# Reading a nanobody interface, side chain by side chain

The target is a DUF3486 family protein from Enterobacteriaceae.

Target sequence: MENLQKNKRGRLSKIELLPEKIKRKLDKMLISRKYSQTEILNIINQDIVIAGCSELVLSKAGLSRYAISLVNAVSVARKHGEASRRYKHAELHRRLDKLESKIDRLGTRLEQVLEVIEKN

Starting nanobody, numbered sequentially along the chain: EVQLVESGGGLVQPGGSLTLSCAASGFTFDNADMAWYRQAPGKKRELVAGIVDDGSTNYDDSVKGRFTISRDNAKNSVYLQMNSLRAEDTAVYYCARSIYVDDEWSPLVWGQGTLVTVSS

Computed backbone of the complex, before any changes:
Amino acid sequence: MENLQKNKRGRLSKIELLPEKIKRKLDKMLISRKYSQTEILNIINQDIVIAGCSELVLSKAGLSRYAISLVNAVSVARKHGEASRRYKHAELHRRLDKLESKIDRLGTRLEQVLEVIEKN
Amino acid sequence: EVQLVESGGGLVQPGGSLTLSCAASGFTFDNADMAWYRQAPGKKRELVAGIVDDGSTNYDDSVKGRFTISRDNAKNSVYLQMNSLRAEDTAVYYCARSIYVDDEWSPLVWGQGTLVTVSS
């Protein structure tokens, strides 16, 4: 049964509203570079529909924008650290903290995979 | 409409073998992660084996070396070959369309199940 939470109308993107397991799969597929964006779109949108979340299906433009943002954020976090550039407002800082948490988790997992491959 | 139809269950003596089949429809099978779960009386439904869209497999430790999961994308089917069956394998076996990410299987849609009874 659908309930009142289906009507929440925050300013979050569709991607922020995805079920966690689908969101993690999306991020992993984007980072791996094994898939074209068209392949990712088709696979992820099928998962979204099957999970009962058809209102959250992604557009190609939305996926492309998210992919660029994710890859850029990963590169910045690893290359230079956060302190080399001045942040403008507390609101931007809060959003960056959320993104950094996601990036740190993904980065750590990539490094762990590489270490396992080198030692095995 | 997504449908998963299991077959092949039955009564078998300890040490015997069975092959379970799951026919899938209503989604693009080739891109799906598929898994077998089982539920013994009074217990939680637990993962038995999973097969990722690229053919990679994983198994619960209790069935390694005895069970083999496979898929046939031309027939939209996933199979579970069960050898050296034991009384503890008695359960209802469920096919699931799942998501595999971060070493975790997350079921999205279940079949109706097929009963396997291992008894002398």
């Amino acid at each position: 049964m659908e309930n009142l939470q289906k009507n929440k109308r925050g300013r979050l993107s569709k991607i922020e509203l995805l079920p966690e397991k689908i969101k993690r799969k999306l991020d992993k597929m984007l980072i791996s570079r094994k898939y074209s964006q068209t392949e990712i779109l088709n696979i992820i949108n099928q998962d979204i529909v099957i999970a009962g979340c058809s209102e959250l299906v992604l557009s190609k433009a939305g996926l492309s924008r998210y992919a660029i943002s994710l890859v850029n954020a990963v590169s910045v976090a690893r290359k230079h650290g956060e302190a080399s550039r001045r942040y403008k407002h507390a609101e931007l800082h809060r959003r960056l903290d959320k993104l950094e948490s996601k990036i740190d988790r993904l980065g750590t997992r990539l490094e762990q995979v590489l270490e396992v491959i080198e030692k095995n | 409409e997504v449908q998963l139809v299991e077959s092949g269950g039955g009564l078998v003596q300890p040490g015997g073998s069975l092959t379970l089949s799951c026919a899938a429809s209503g989604f693009t099978f080739d891109n799906a992660d598929m898994a077998w779960y089982r539920q013994a009386p009074g217990k939680k439904r637990e993962l038995v084996a999973g097969i990722v869209d690229d053919g990679s497999t994983n198994y619960d430790d209790s069935v390694k070396g005895r069970f083999t999961i496979s898929r046939d994308n031309a027939k939209n089917s996933v199979y579970l070959q069960m050898n050296s069956l034991r009384a503890e394998d008695t359960a209802v076996y469920y096919c699931a369309r799942s998501i595999y990410v971060d070493d975790e299987w997350s079921p999205l849609v279940w079949g109706q199940g097929t009963l396997v009874t291992v008894s002398s």

Every structure and binding effect here is a computed prediction rather than a measurement.

## CDR3 and the target's helices

What happens if the binder's Ile99, in CDR3, takes on a positive charge through I99K?

Prediction: The mutant comes out far behind the starting design. Ile99 rests against the target's Ile22, Lys25 and Asp47, whereas the lysine mutant cannot be placed reliably. Although Asp47 offers an opposite charge, lysine probably suits neither the nonpolar Ile22 nor the positive Lys25.

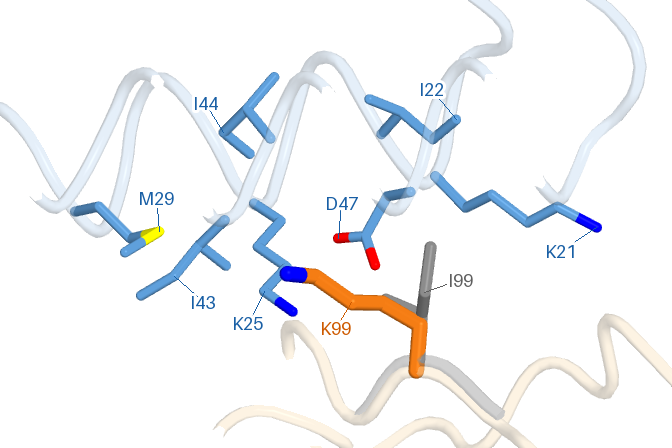
I99K overlaid on the earlier pose near target Ile22, Lys25 and Asp47, with the old side chain gray, the new one orange and target residues blue. Here and below, any dashes link polar atoms that lie close in one sampled model; only those that persist from model to model count as bonds in the text.

What if the same position stays hydrophobic, with I99V?

Prediction: Predicted binding is greatly reduced. Valine keeps isoleucine's branching and is just one carbon smaller, yet no dependable binding arrangement emerges. Together with the lysine result, this suggests that the space by target Ile22 needs both nonpolar character and enough bulk.

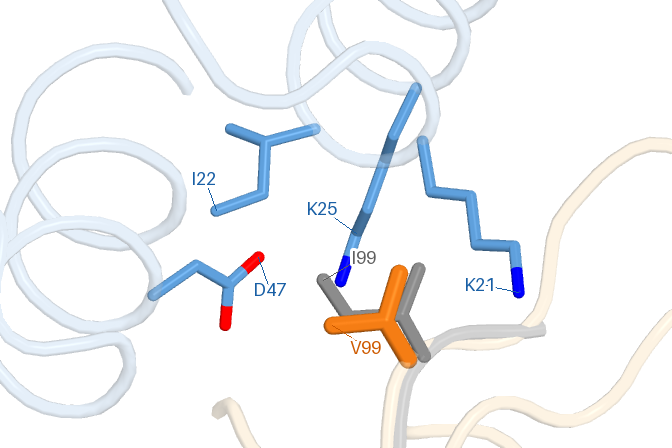
I99V beside target Lys21, Ile22, Lys25 and Asp47.

## Around the target's Ile50

How does F27V, an exchange of ring for short branch in CDR1, fare?

Prediction: The edit is computed to be unfavorable. The binder's Phe27 lies against target Ile50, and with valine the placement of the nanobody becomes uncertain. Valine may be too short to maintain that hydrophobic contact.

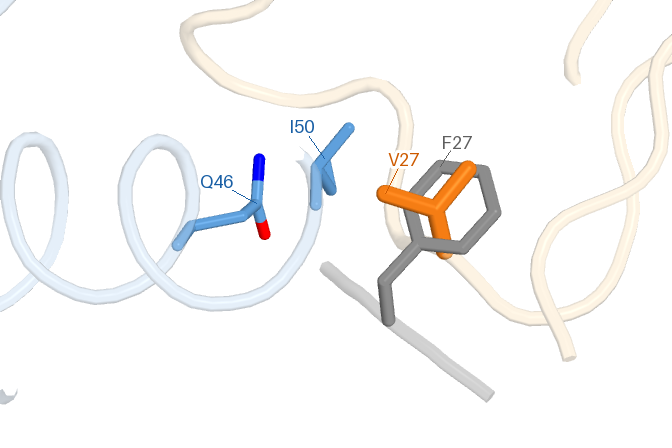
F27V with target Gln46 and Ile50.

What follows from removing a CDR3 charge with R97L?

Prediction: This mutant falls far behind in the prediction. The binder's Arg97 sits near a like charge, target Lys25, but it also forms a salt bridge with Asp47 and leans on Ile50. The leucine mutant has no trustworthy bound model. Losing the salt bridge plausibly costs more than relieving the repulsion returns.

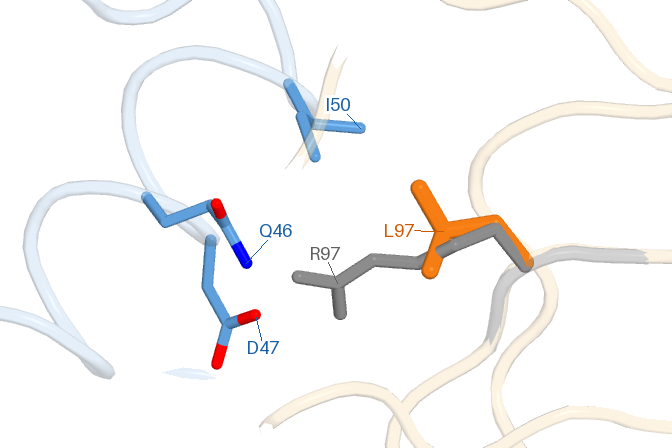
R97L overlaid on the earlier pose, with target Gln46, Asp47 and Ile50.

## CDR1 and CDR3 together

Suppose a CDR1 ring grows and a CDR3 acid lengthens: what does F27W/D102E do?

Prediction: The pair is computed to be strongly unfavorable. In the starting design, still the current lead, Phe27 meets target Ile50 and Asp102 pairs with target Arg24. Both edits preserve chemical class, but the complex is no longer modeled with confidence. Added size could disturb either contact, and the two effects cannot be separated.

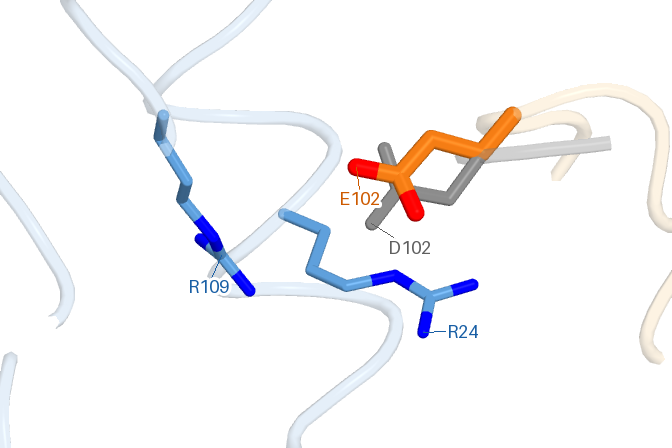
D102E with target Arg24 and Arg109.

What about exchanging small polar residues in both loops, with N31S/S106N?

Prediction: Predicted binding drops sharply. Before the edits, the binder's Asn31 touches target Ile43 and its Ser106 touches target Lys21. Afterward, the contacts are too uncertain to read. A shorter residue at 31 might cover Ile43 less well, but the larger one at 106 could also be responsible.

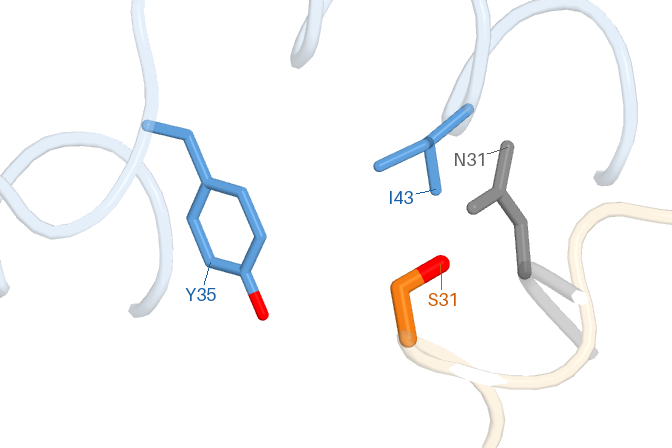
N31S with target Tyr35 and Ile43.

Where does F27M/D102W land?

Prediction: It lands far behind the current lead. Methionine offers a flexible chain in place of the ring against target Ile50, while tryptophan cannot reproduce the salt bridge from binder Asp102 to target Arg24. The lost charge is a reasonable suspect, though paired edits and an unsettled model leave the cause open.

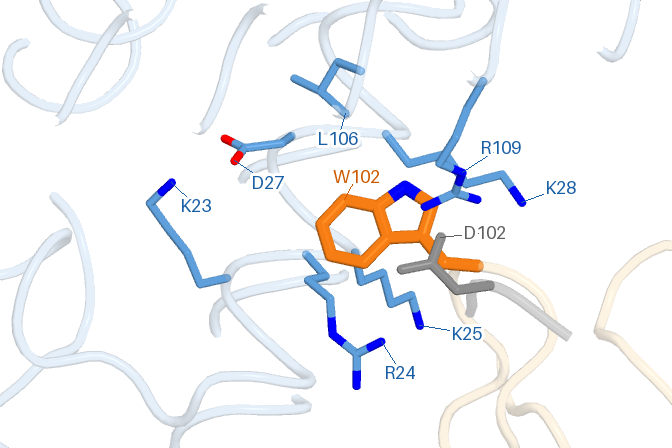
D102W overlaid on the earlier pose, with target residues including Arg24, Asp27 and Lys28.

And T28I/D102Y, which again changes both CDR1 and CDR3?

Prediction: The computed effect is heavily unfavorable. The binder's Thr28 hydrogen-bonds to target Gln46 through both backbone and side chain. Isoleucine lacks its hydroxyl, and tyrosine at 102 lacks the charge that pairs with target Arg24. Either loss could explain why no convincing complex forms in the model.

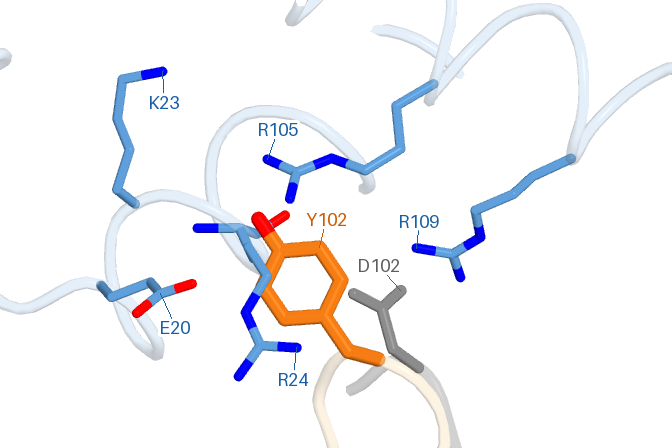
D102Y overlaid on the earlier pose, with target residues including Glu20, Lys23 and Arg24.

What comes of F27L/S106D, placing leucine in CDR1 and an acid in CDR3?

Prediction: The mutant comes out ahead and becomes the current lead, carrying both edits forward. Leu27 still meets target Ile50, and Asp106 still lies against target Lys21. Leucine reaches farther than valine, which may let it stand in for the ring. Aspartate may complement the lysine's charge, although no salt bridge is modeled. Neither edit can take the credit alone.

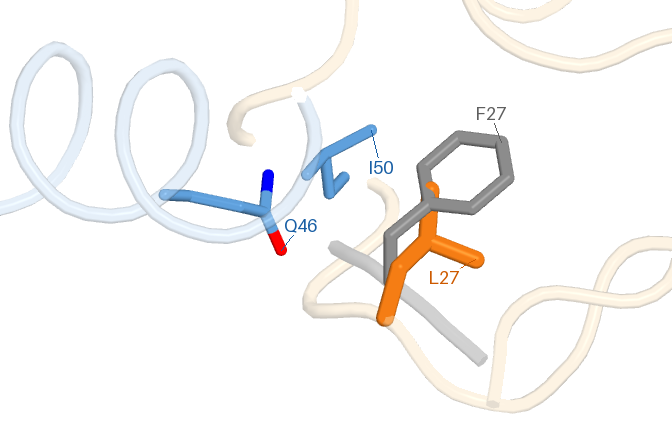
F27L beside target Gln46 and Ile50.

## CDR1 facing Ile43 and Gln46

How does the interface respond to a long, charged side chain in CDR1, with A32R?

Prediction: Predicted binding is much reduced against the new lead. Ala32 only grazes target Gln46, whereas Arg32 hydrogen-bonds to it and reaches Ile43. Elsewhere, binder Asp53 gains a salt bridge and Tyr100 a backbone hydrogen bond to target Lys25, while binder Arg97 bonds to Gln46.

However, binder Thr28 loses its backbone bond to Gln46, and Asn31 leaves Ile43. The arginine may force a less favorable seating of the loop. New contacts alone do not guarantee a better prediction.

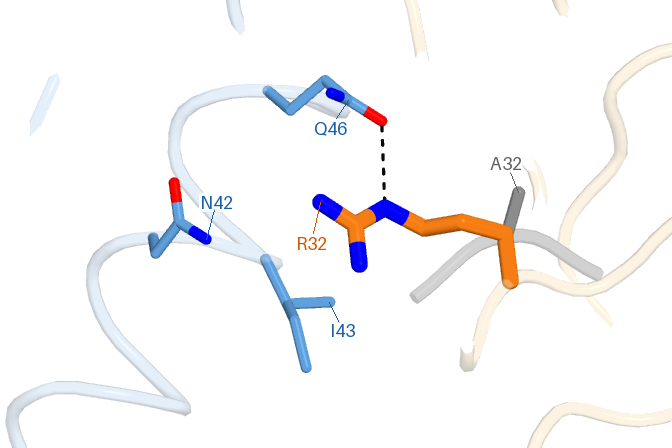
A32R with target Asn42, Ile43 and Gln46, the old binder overlaid on the new pose.

What if arginine goes one position earlier and phenylalanine returns, in L27F/N31R?

Prediction: This combination comes out behind. Binder residue 27 still contacts target Ile50, and Arg31 contacts target Ile43 as asparagine does in the lead. With the partners unchanged, the contacts do not explain the decline.

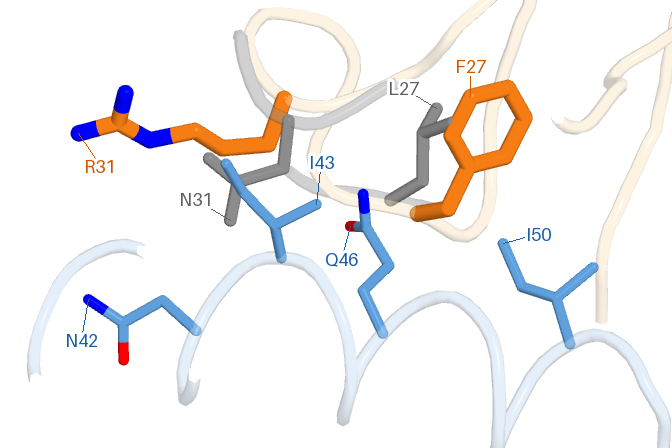
L27F/N31R with target Asn42, Ile43, Gln46 and Ile50.

How does the same ring fare with a different companion, in L27F/A32S?

Prediction: The mutant trails the current lead by a wide margin. Phe27 keeps the contact with target Ile50, and Ser32, like alanine, hardly reaches target Gln46. Again the contacts offer no explanation. Since both mutants that alter binder position 32 fare very poorly, alanine may be preferred there, but serine is not tested alone.

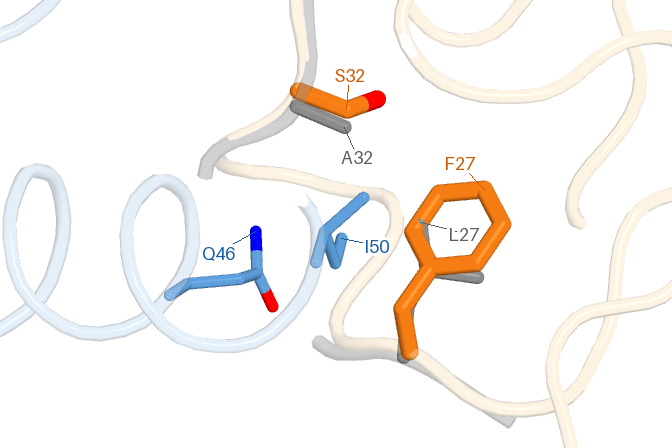
L27F/A32S beside target Gln46 and Ile50.

## The middle of CDR3

What does I99W/D102T do, enlarging one residue and neutralizing another?

Prediction: It is computed to be strongly unfavorable. In the current lead, Ile99 nestles among target Ile22, Lys25 and Asp47, and Asp102 bridges to target Arg24 and Lys28. The mutant's position on the target is unresolved. Tryptophan may overfill the first site, and threonine cannot supply the charge for the second.

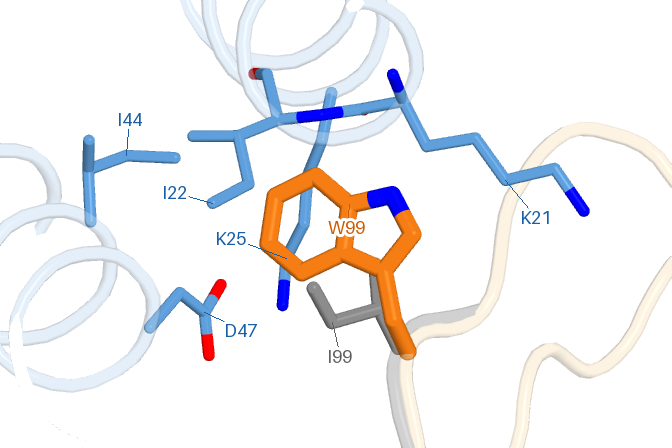
I99W overlaid on the earlier pose, with target residues including Ile22, Lys25 and Asp47.

## CDR1, CDR2 and the interface rim

What is the effect of D30S, which removes an acid from CDR1?

Prediction: Predicted binding is improved, and Ser30 joins the current lead. Neither aspartate nor serine holds a lasting contact with the target here. The differences appear in CDR2, where binder Asp53 gains a hydrogen bond to target Tyr35, and Asp54 settles against target Lys34 in a salt bridge. The effect therefore seems indirect, perhaps through loop shape or charge balance.

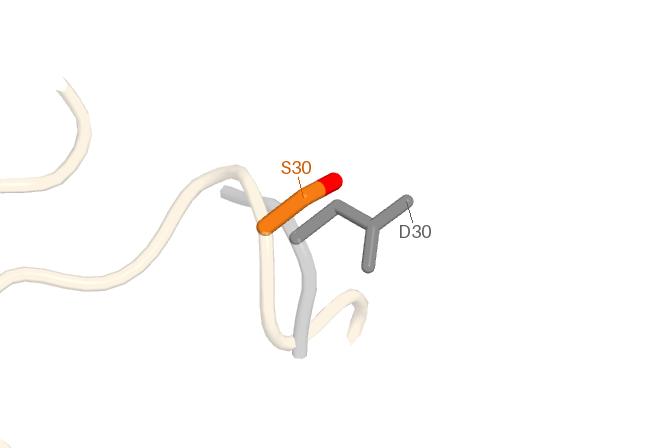
D30S, with no target residue close enough to be drawn.

What happens with N31Y/D106S, which adds a ring to CDR1 and restores serine in CDR3?

Prediction: The pair comes out ahead, and both edits pass into the current lead. Where Asn31 meets only target Ile43, Tyr31 spreads across Asn42, Ile43 and Gln46. Ser106 has just a glancing contact with target Lys21, less than aspartate's. The ring's broader coverage of the helix is the likelier explanation, although this comparison does not isolate it.

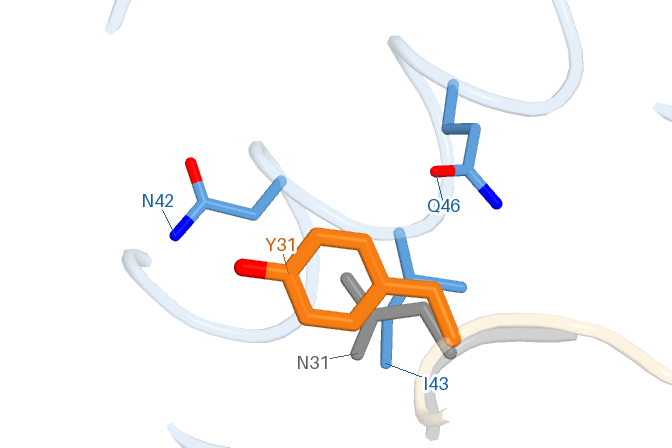
N31Y with target Asn42, Ile43 and Gln46.

What if that position keeps a hydroxyl on a smaller side chain, with Y31S?

Prediction: Predicted binding is greatly reduced. Ser31 touches target Ile43 and hydrogen-bonds to Gln46, but no longer reaches Asn42. The binder also loses Leu27's contact with target Ile50, Asp53's bond to Tyr35 and Asp54's salt bridge to Lys34. This single edit shows that tyrosine is favored over serine, possibly because its ring helps seat both CDR1 and CDR2.

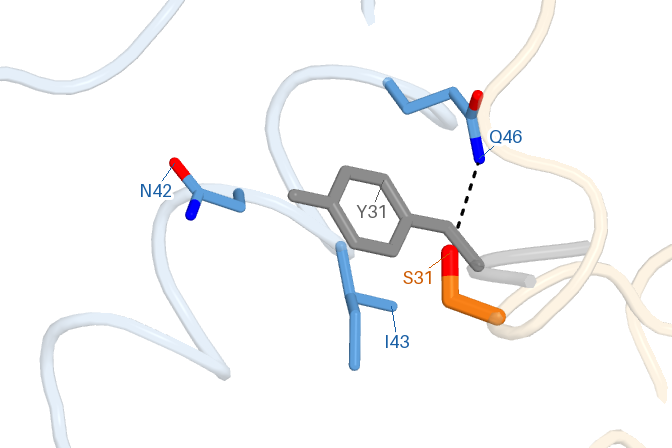
Y31S with target Asn42, Ile43 and Gln46.

How does D54L/S106G compare, with a hydrophobic residue in CDR2 and glycine in CDR3?

Prediction: Predicted binding is essentially unchanged, so the current lead stays. Leu54 gives up the salt bridge to target Lys34 and rests on Tyr35 instead. Gly106, like serine, only brushes target Lys21, while binder Ile99 picks up contact with target Lys25. New packing may roughly offset the lost charge pair.

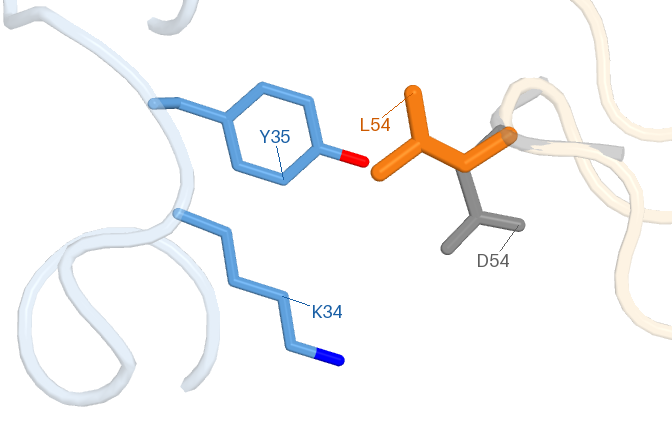
D54L beside target Lys34 and Tyr35.

## The whole interface

The best design overall is F27L/D30S/N31Y, with position 106 back at its original serine. It comes out far ahead of the start in the prediction, and its interface is modeled with confidence.

Final sequence: EVQLVESGGGLVQPGGSLTLSCAASGLTFSYADMAWYRQAPGKKRELVAGIVDDGSTNYDDSVKGRFTISRDNAKNSVYLQMNSLRAEDTAVYYCARSIYVDDEWSPLVWGQGTLVTVSS

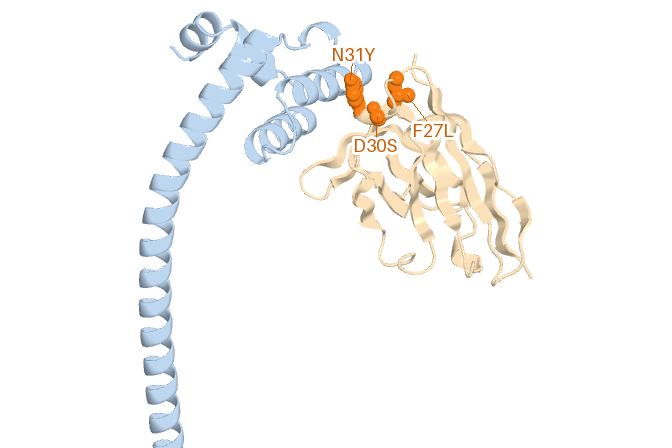
The final complex, with the target pale blue, the binder pale orange and side chains that differ from the start as orange spheres.

What, then, does this target want from a binder? The predictions favor well-fitted nonpolar contacts on its helices. Target Ile50 is surrounded by the binder's Val2, Leu27, Arg97 and Leu108. Binder Ile99 meets target Ile22 and Asp47, and Val101 lies along target Lys21, Arg24 and Lys25. In CDR1, the favored combination is leucine at 27, serine at 30 and a broad tyrosine ring at 31, with Thr28 keeping a backbone hydrogen bond to target Gln46.

The predictions also favor complementary charges: binder Arg97 against target Asp47, Asp33 against target Lys25, and Asp102 against target Arg24 and Lys28. Every mutant replacing Asp102 falls far behind, though always with a second edit present. In CDR2, Asp53 and Asp54 reach the target's loop at Tyr35 and Lys34. Binder positions 54 and 106 appear to allow some variety.

For predicted binding, the changes to avoid are lysine or a smaller side chain at 99, leucine at 97, valine at 27, serine at 31 and a bulky arginine at 32.